User: A tyrosine on one helix of this Lysinibacillus tetratricopeptide repeat protein meets two loops of a nanobody. What surrounds it?

The target is: MKNKAIDTMISGLKEPLTDLEKSSAFIYIGQLYVDLKEYNKASEYFHKGLKIVEHQEFYFSPNFSKIIKIFIKNEELEKATYWLENFKRRIPFDKKFSKTR

The starting nanobody is: QVQLQESGGGTVQPGGSLKLSCSAAPEITSRYRALGWFRQAPGQEREFVAGISLNDGSTYYADSVKGRFTISRDNAMNAVYLQMNSVKAEDTAVYYCAAAGDIFLIRRRSFLDYWGQGTQVTVSS

A model of the two together, with the target as the first chain:
Amino acid sequence: MKNKAIDTMISGLKEPLTDLEKSSAFIYIGQLYVDLKEYNKASEYFHKGLKIVEHQEFYFSPNFSKIIKIFIKNEELEKATYWLENFKRRIPFDKKFSKTR
Amino acid sequence: QVQLQESGGGTVQPGGSLKLSCSAAPEITSRYRALGWFRQAPGQEREFVAGISLNDGSTYYADSVKGRFTISRDNAMNAVYLQMNSVKAEDTAVYYCAAAGDIFLIRRRSFLDYWGQGTQVTVSS
């Protein structure tokens, strides 16, 4: 089931997608790799997804806190710090980013 | 097992109203941050109807239903509703609830792998 979902998402990446759509797809694939306990792949997809929209406005998601936990679990503290600081800079746009820790 | 459950389908007269519900398991709403409705008429592909973000409440509608249908949510109940007003014969279809990673993906059928079983809506005189 999880492998079939990943195949579906990869097939969907062949479509012409906006940056926000592509970022969302990468983050979702990362979450599927978390379910498979493939944390290095999960981290790779999370980082790639966030980098696409690094300088764009987007609303907070509870998933961002989970992503930070994966970076920490994978001992990638530099990535965790980088994205936590990025999220802090978004608080004036969406106060819910203050929940990321 | 991850589950979406539709209810509220039935027969309605043209110009009438009907309210569909979709309940989602907590593991769905904790990860999948948008819920929405698609519909499929006989011989047609599933088409997007409406979606709502669980993150900020943003809503999106297909042009064919704008002004007639309203999507809403109840976060406490992990539920999403589709209020169908001023229904037309062309609204006859099986209505499916679907979940997406977020609102940006809900309109992109290719990224949806969690669907309900569907509930039939029939608009007839």

Reply: That tyrosine, Y28, hydrogen-bonds to the nanobody's Y32 and D113. The nanobody's CDR3 covers a largely nonpolar stretch of target including M9, G12, L17 and A25, with acidic E15 and E21 alongside, while CDR1 reaches the target's D35 and P62. Numbering runs sequentially along each chain rather than by an antibody scheme. All structures and binding effects here are computed, and only experiments could confirm them.

User: What do R33L and F111Y do to the nanobody?

Reply: R33 in CDR1 rests on the target's P62, and F111 in CDR3 lies against M9, G12, L13, L17 and A25. The mutant ranks better and becomes the template, the design on which further mutations are made. L33 keeps the P62 contact without a charge. Y111 still covers M9, G12 and A25, and adds hydrogen bonds to the backbone of M9 and L13. Those bonds plausibly anchor the ring, though either mutation could be responsible.

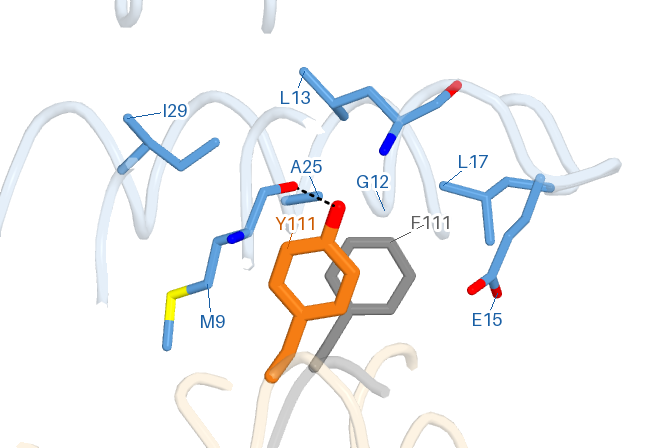
F111Y near target M9, G12, L13 and A25, with the old side chain gray, the new one orange and the target blue. Only one of the repeated predictions is pictured each time, with dashes for its possible hydrogen bonds; some don't hold up in repeat predictions, and the text doesn't count them.

User: What about N55S with Y111I?

Reply: N55 in CDR2 hydrogen-bonds to the target's F60 backbone, and Y111 to that of M9 and L13. This mutant is expected to be a much weaker binder. It has no reliable placement on the target, so its contacts are unknown. Serine has less reach, and isoleucine lacks both ring and hydroxyl.

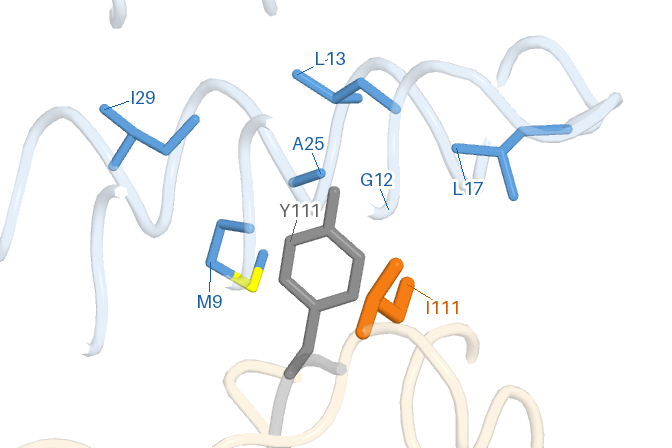
Y111I beside target M9, G12, L13 and A25.

User: And R108N with Y111M?

Reply: R108 in CDR3 lies along the target's L17 and forms a salt bridge with E21, while Y111 covers the patch around G12. The modelled interaction gets weaker. N108 only grazes L17, and M111 touches M9, G12 and L17 without the backbone hydrogen bonds. Nonpolar contact alone probably cannot replace the lost polar links.

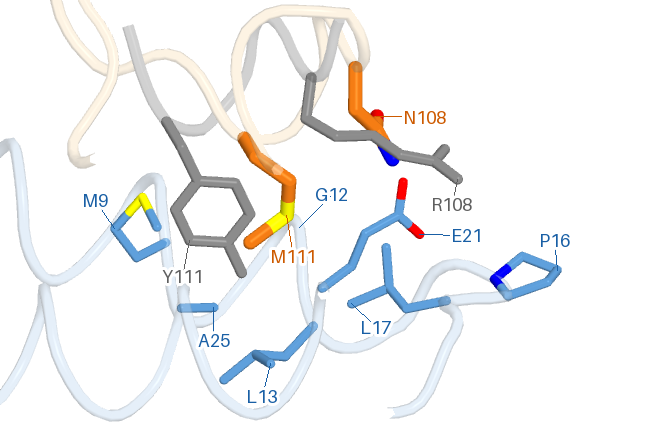
Y111M and R108N near target M9, G12, L17 and E21.

User: Suppose the pair is F104Y and Y111V?

Reply: F104 in CDR3 leans on the target's L20 and E21, and Y111 spans M9 to A25. The pair is computed to be unfavorable. Y104 keeps L20 and gains a hydrogen bond to the target's Y59 backbone, but V111 reaches only M9 and G12. The loss at 111 may outweigh the new bond.

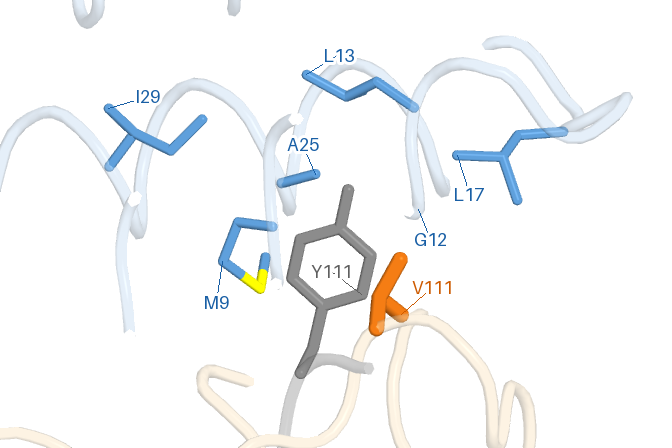
Y111V among target M9, G12, L13 and A25.

User: How do L33F, D102F, S110T and D113E fare together?

Reply: L33 touches the target's P62. In CDR3, D102 hydrogen-bonds to S24, S110 skims M9 and E15, and D113 touches M9 and bonds to Y28. The mutant ranks worse, and its position on the target is uncertain. Phenylalanine cannot keep the S24 bond, but that is only one possible cause.

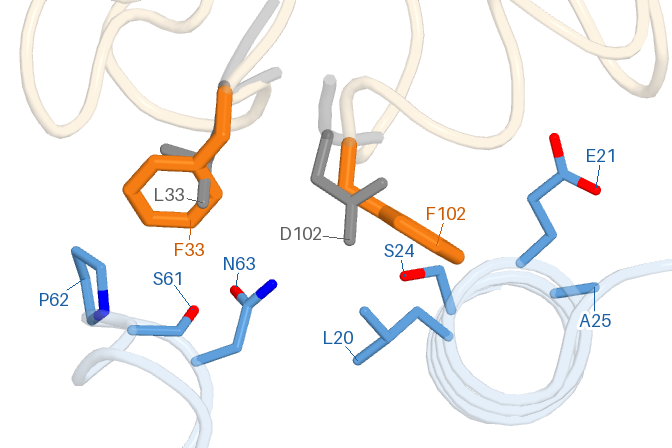
L33F and D102F, laid onto the template's pose, near target S24 and P62.

User: What if L33V comes with D113L?

Reply: The old residues meet the target at P62 and at M9 and Y28, respectively. The modelled interaction gets much weaker, and no dependable complex emerges. Valine may fall short of P62, and leucine puts a nonpolar group where a hydrogen bond to Y28 forms in the template.

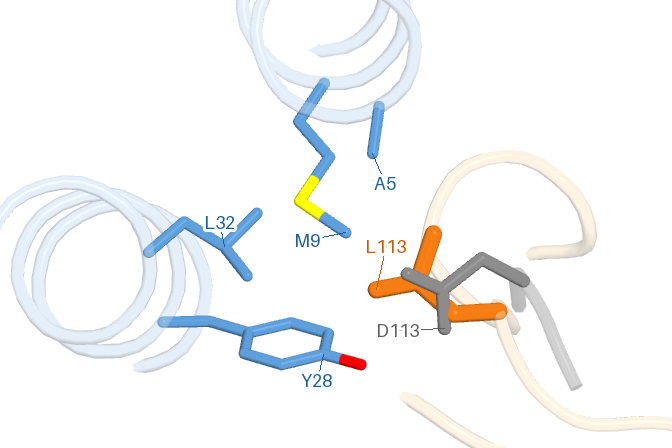
D113L near target A5, M9, Y28 and L32.

User: What happens with F104T and Y111T?

Reply: F104 covers the target's L20 and E21, and Y111 covers M9, G12 and A25. This mutant ranks far worse, with no trustworthy binding arrangement. Losing both rings likely leaves nonpolar surface uncovered, and threonine's hydroxyl sits on too short a side chain to mimic tyrosine's.

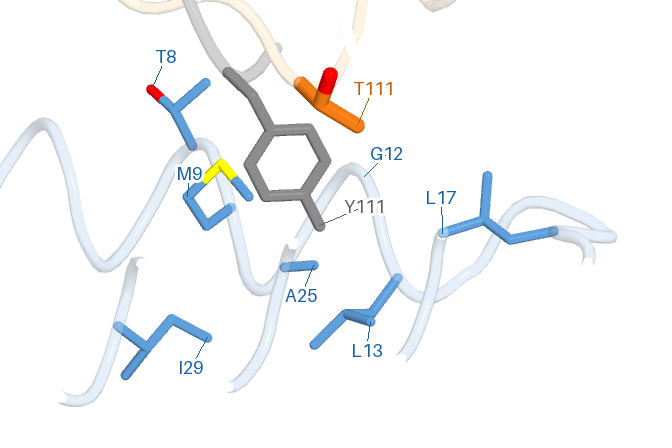
Y111T beside target M9, G12, L13 and A25.

User: How about R108G, S110L, Y111I and D113G?

Reply: R108 pairs with the target's E21, S110 brushes M9 and E15, Y111 bonds to the M9 and L13 backbone, and D113 to Y28. The set is computed to be strongly unfavorable, and the nanobody cannot be placed with confidence. Those polar bonds lose their side chains, and the glycines may also loosen CDR3.

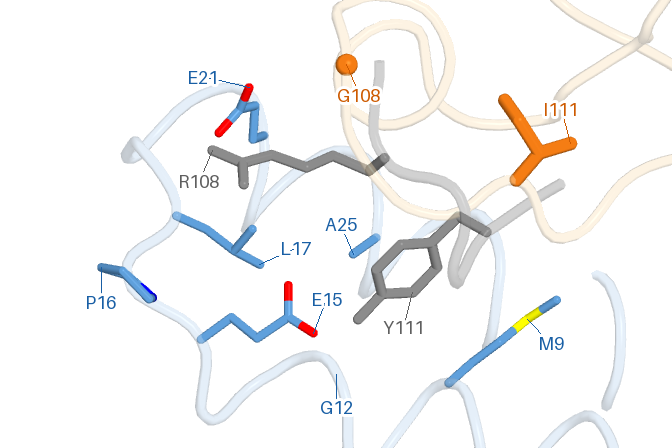
Y111I and R108G, laid onto the template's pose, near target G12, L17 and E21.

User: And F104R with L105F?

Reply: F104 contacts the target's L20 and E21, and its neighbor L105 sits against S24 and A25. A much weaker binder is expected, with no settled pose. Although acidic E21 is nearby, arginine may cover L20 poorly, and phenylalanine may be too bulky so close to the helix.

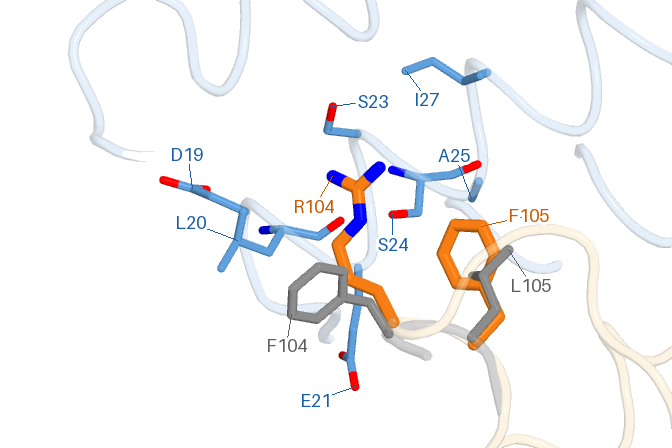
F104R and L105F, laid onto the template's pose, near target L20, E21, S24 and A25.

User: What does S110T do alongside Y111I?

Reply: S110 hardly meets the target's M9 and E15, whereas Y111 is closely engaged with M9, G12, L13 and A25. The mutant ranks far worse, and its contacts cannot be read reliably. Losing the tyrosine is the likelier cause, since S110T only adds a methyl group at the fringe.

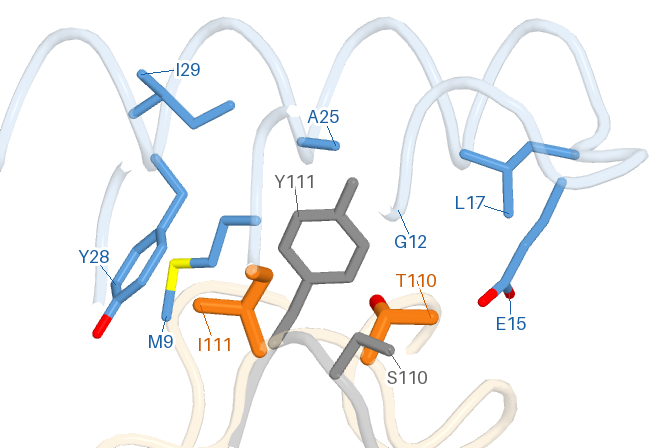
Y111I and S110T, laid onto the template's pose, near target M9, G12 and E15.

User: What comes of T29S and G101W?

Reply: T29 in CDR1 has no consistent target contact, and G101 in CDR3 only grazes Y28. The modelled interaction gets much stronger, and this mutant becomes the template. S29 likewise stays clear, while W101 spreads across the target's I27, Y28, Q31 and N63. The broad indole probably fills space that glycine leaves empty, although the mutations are not tested separately.

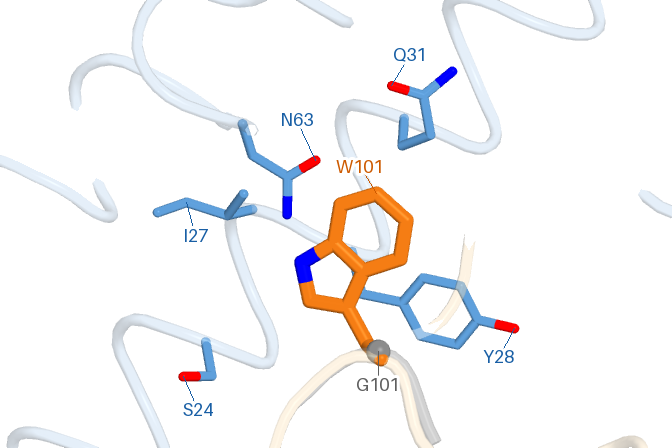
G101W beside target I27, Y28, Q31 and N63.

User: What about L33R with W101P?

Reply: L33 rests on the target's P62, and W101 on the surface around Y28. The pair is computed to be strongly unfavorable. R33 still touches P62, but P101 retains only Y28, and the nanobody's L105 loses its own Y28 contact. Proline's small ring seems unable to cover what tryptophan does.

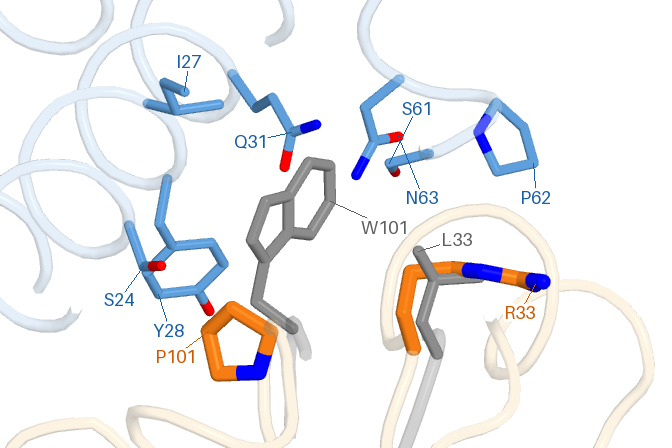
W101P and L33R near target I27, Y28, Q31, P62 and N63.

User: And L105N with S110K?

Reply: In this template L105 nestles against the target's E21, S24, A25 and Y28, while S110 just brushes M9. The mutant is expected to be a much weaker binder, and no credible pose is found. Burying a polar amide in leucine's place is probably costly, though the lysine may contribute.

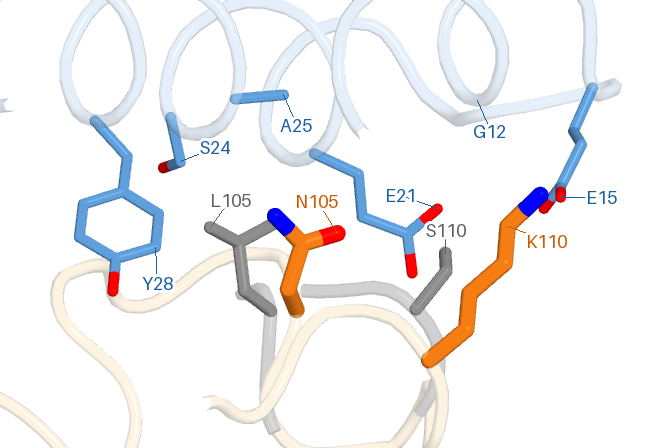
L105N and S110K, laid onto the template's pose, near target E15, S24, A25 and Y28.

User: How does R31T with Y111K turn out?

Reply: R31 in CDR1 forms a salt bridge with the target's D35, and Y111 occupies the patch around G12. The mutant ranks far worse, with its placement left unresolved. Threonine cannot form that bridge, and lysine brings a charge to a mostly nonpolar spot, so both could hurt.

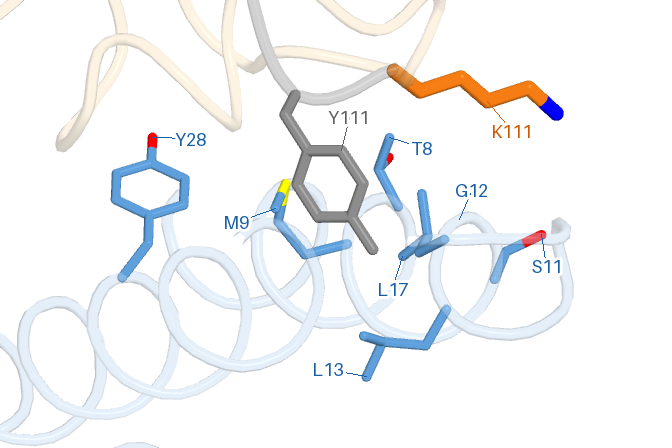
Y111K among target M9, G12, L13 and L17.

User: What if W101P is paired with Y111F?

Reply: W101 covers the target's I27, Y28, Q31 and N63, and Y111 bonds to the M9 and L13 backbone. The modelled interaction gets much weaker. P101 touches only Y28, and F111 contacts M9, G12, L17 and A25 without hydrogen bonds. The nanobody's R108 and S110 gain polar links to the target's E15, apparently too little to compensate.

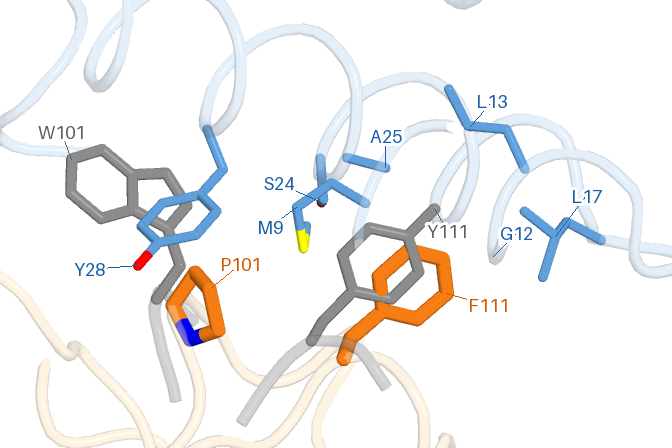
Y111F and W101P near target M9, G12, A25 and Y28.

User: What do D56E, R107H, S110T and D113S do?

Reply: D56 in CDR2 has no lasting target contact, and R107 in CDR3 forms a salt bridge with E21. S110 skims M9, and D113 by now only brushes M9 and Y28. The set is computed to be favorable and is carried forward. H107 lies against the target's E21 and hydrogen-bonds to it, T110 meets T8, and E56 and S113 contribute little direct contact. The nanobody's N55 loses its bond to the target's F60. The added packing may help, but the contacts do not clearly explain the gain.

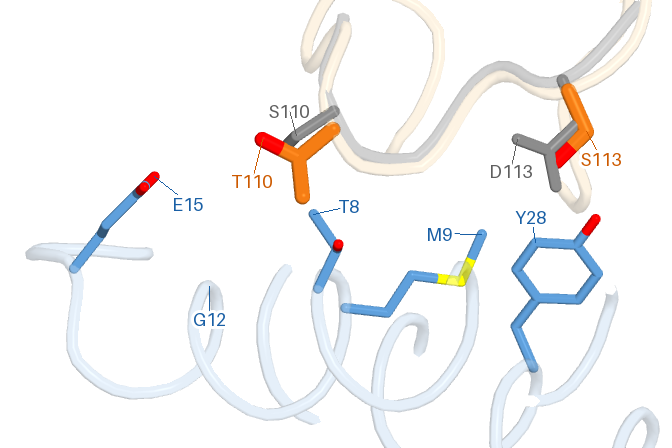
S110T and D113S near target T8, M9 and Y28.

User: Which design comes out best overall?

Reply: That last mutant, which ranks far better than the start and has a confidently predicted interface. It carries T29S, R33L, D56E, G101W, R107H, S110T, F111Y and D113S.

Its sequence is: QVQLQESGGGTVQPGGSLKLSCSAAPEISSRYLALGWFRQAPGQEREFVAGISLNEGSTYYADSVKGRFTISRDNAMNAVYLQMNSVKAEDTAVYYCAAAWDIFLIHRRTYLSYWGQGTQVTVSS

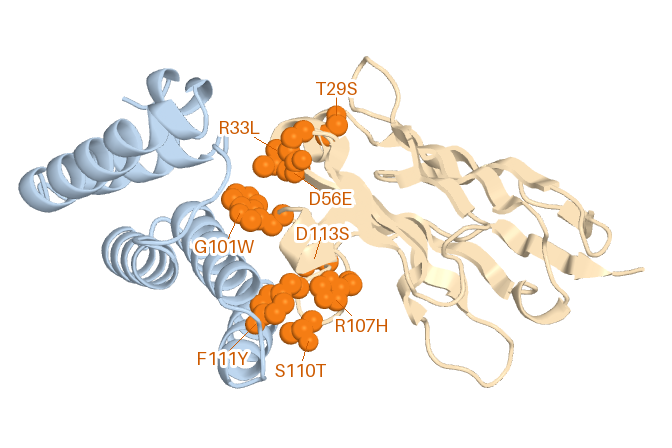
The final complex, with the target pale blue, the nanobody pale orange and side chains that differ from the start as orange spheres.

User: So what does this target want from a binder?

Reply: The predictions favor two aromatic anchors in CDR3: tryptophan at 101 across the target's I27, Y28, Q31 and N63, and tyrosine at 111, covering M9, G12 and A25 while bonding to the backbone. Between them, nonpolar F104 and L105 cover the helix from L20 to Y28, and D102 bonds to S24. The target's acidic residues suit positive or hydrogen-bonding partners, with the nanobody's H107 and R108 at E21 and its R31 at D35. In CDR1, Y32 engages the target's Y28 and L33 rests on P62. Positions 110 and 113 accommodate small polar side chains.

The predictions disfavor proline at 101, nonaromatic residues at 111, polar replacements for F104 or L105, and loss of the salt bridges from R31 or R108. Because every mutant combines mutations, each preference for a single position remains an inference.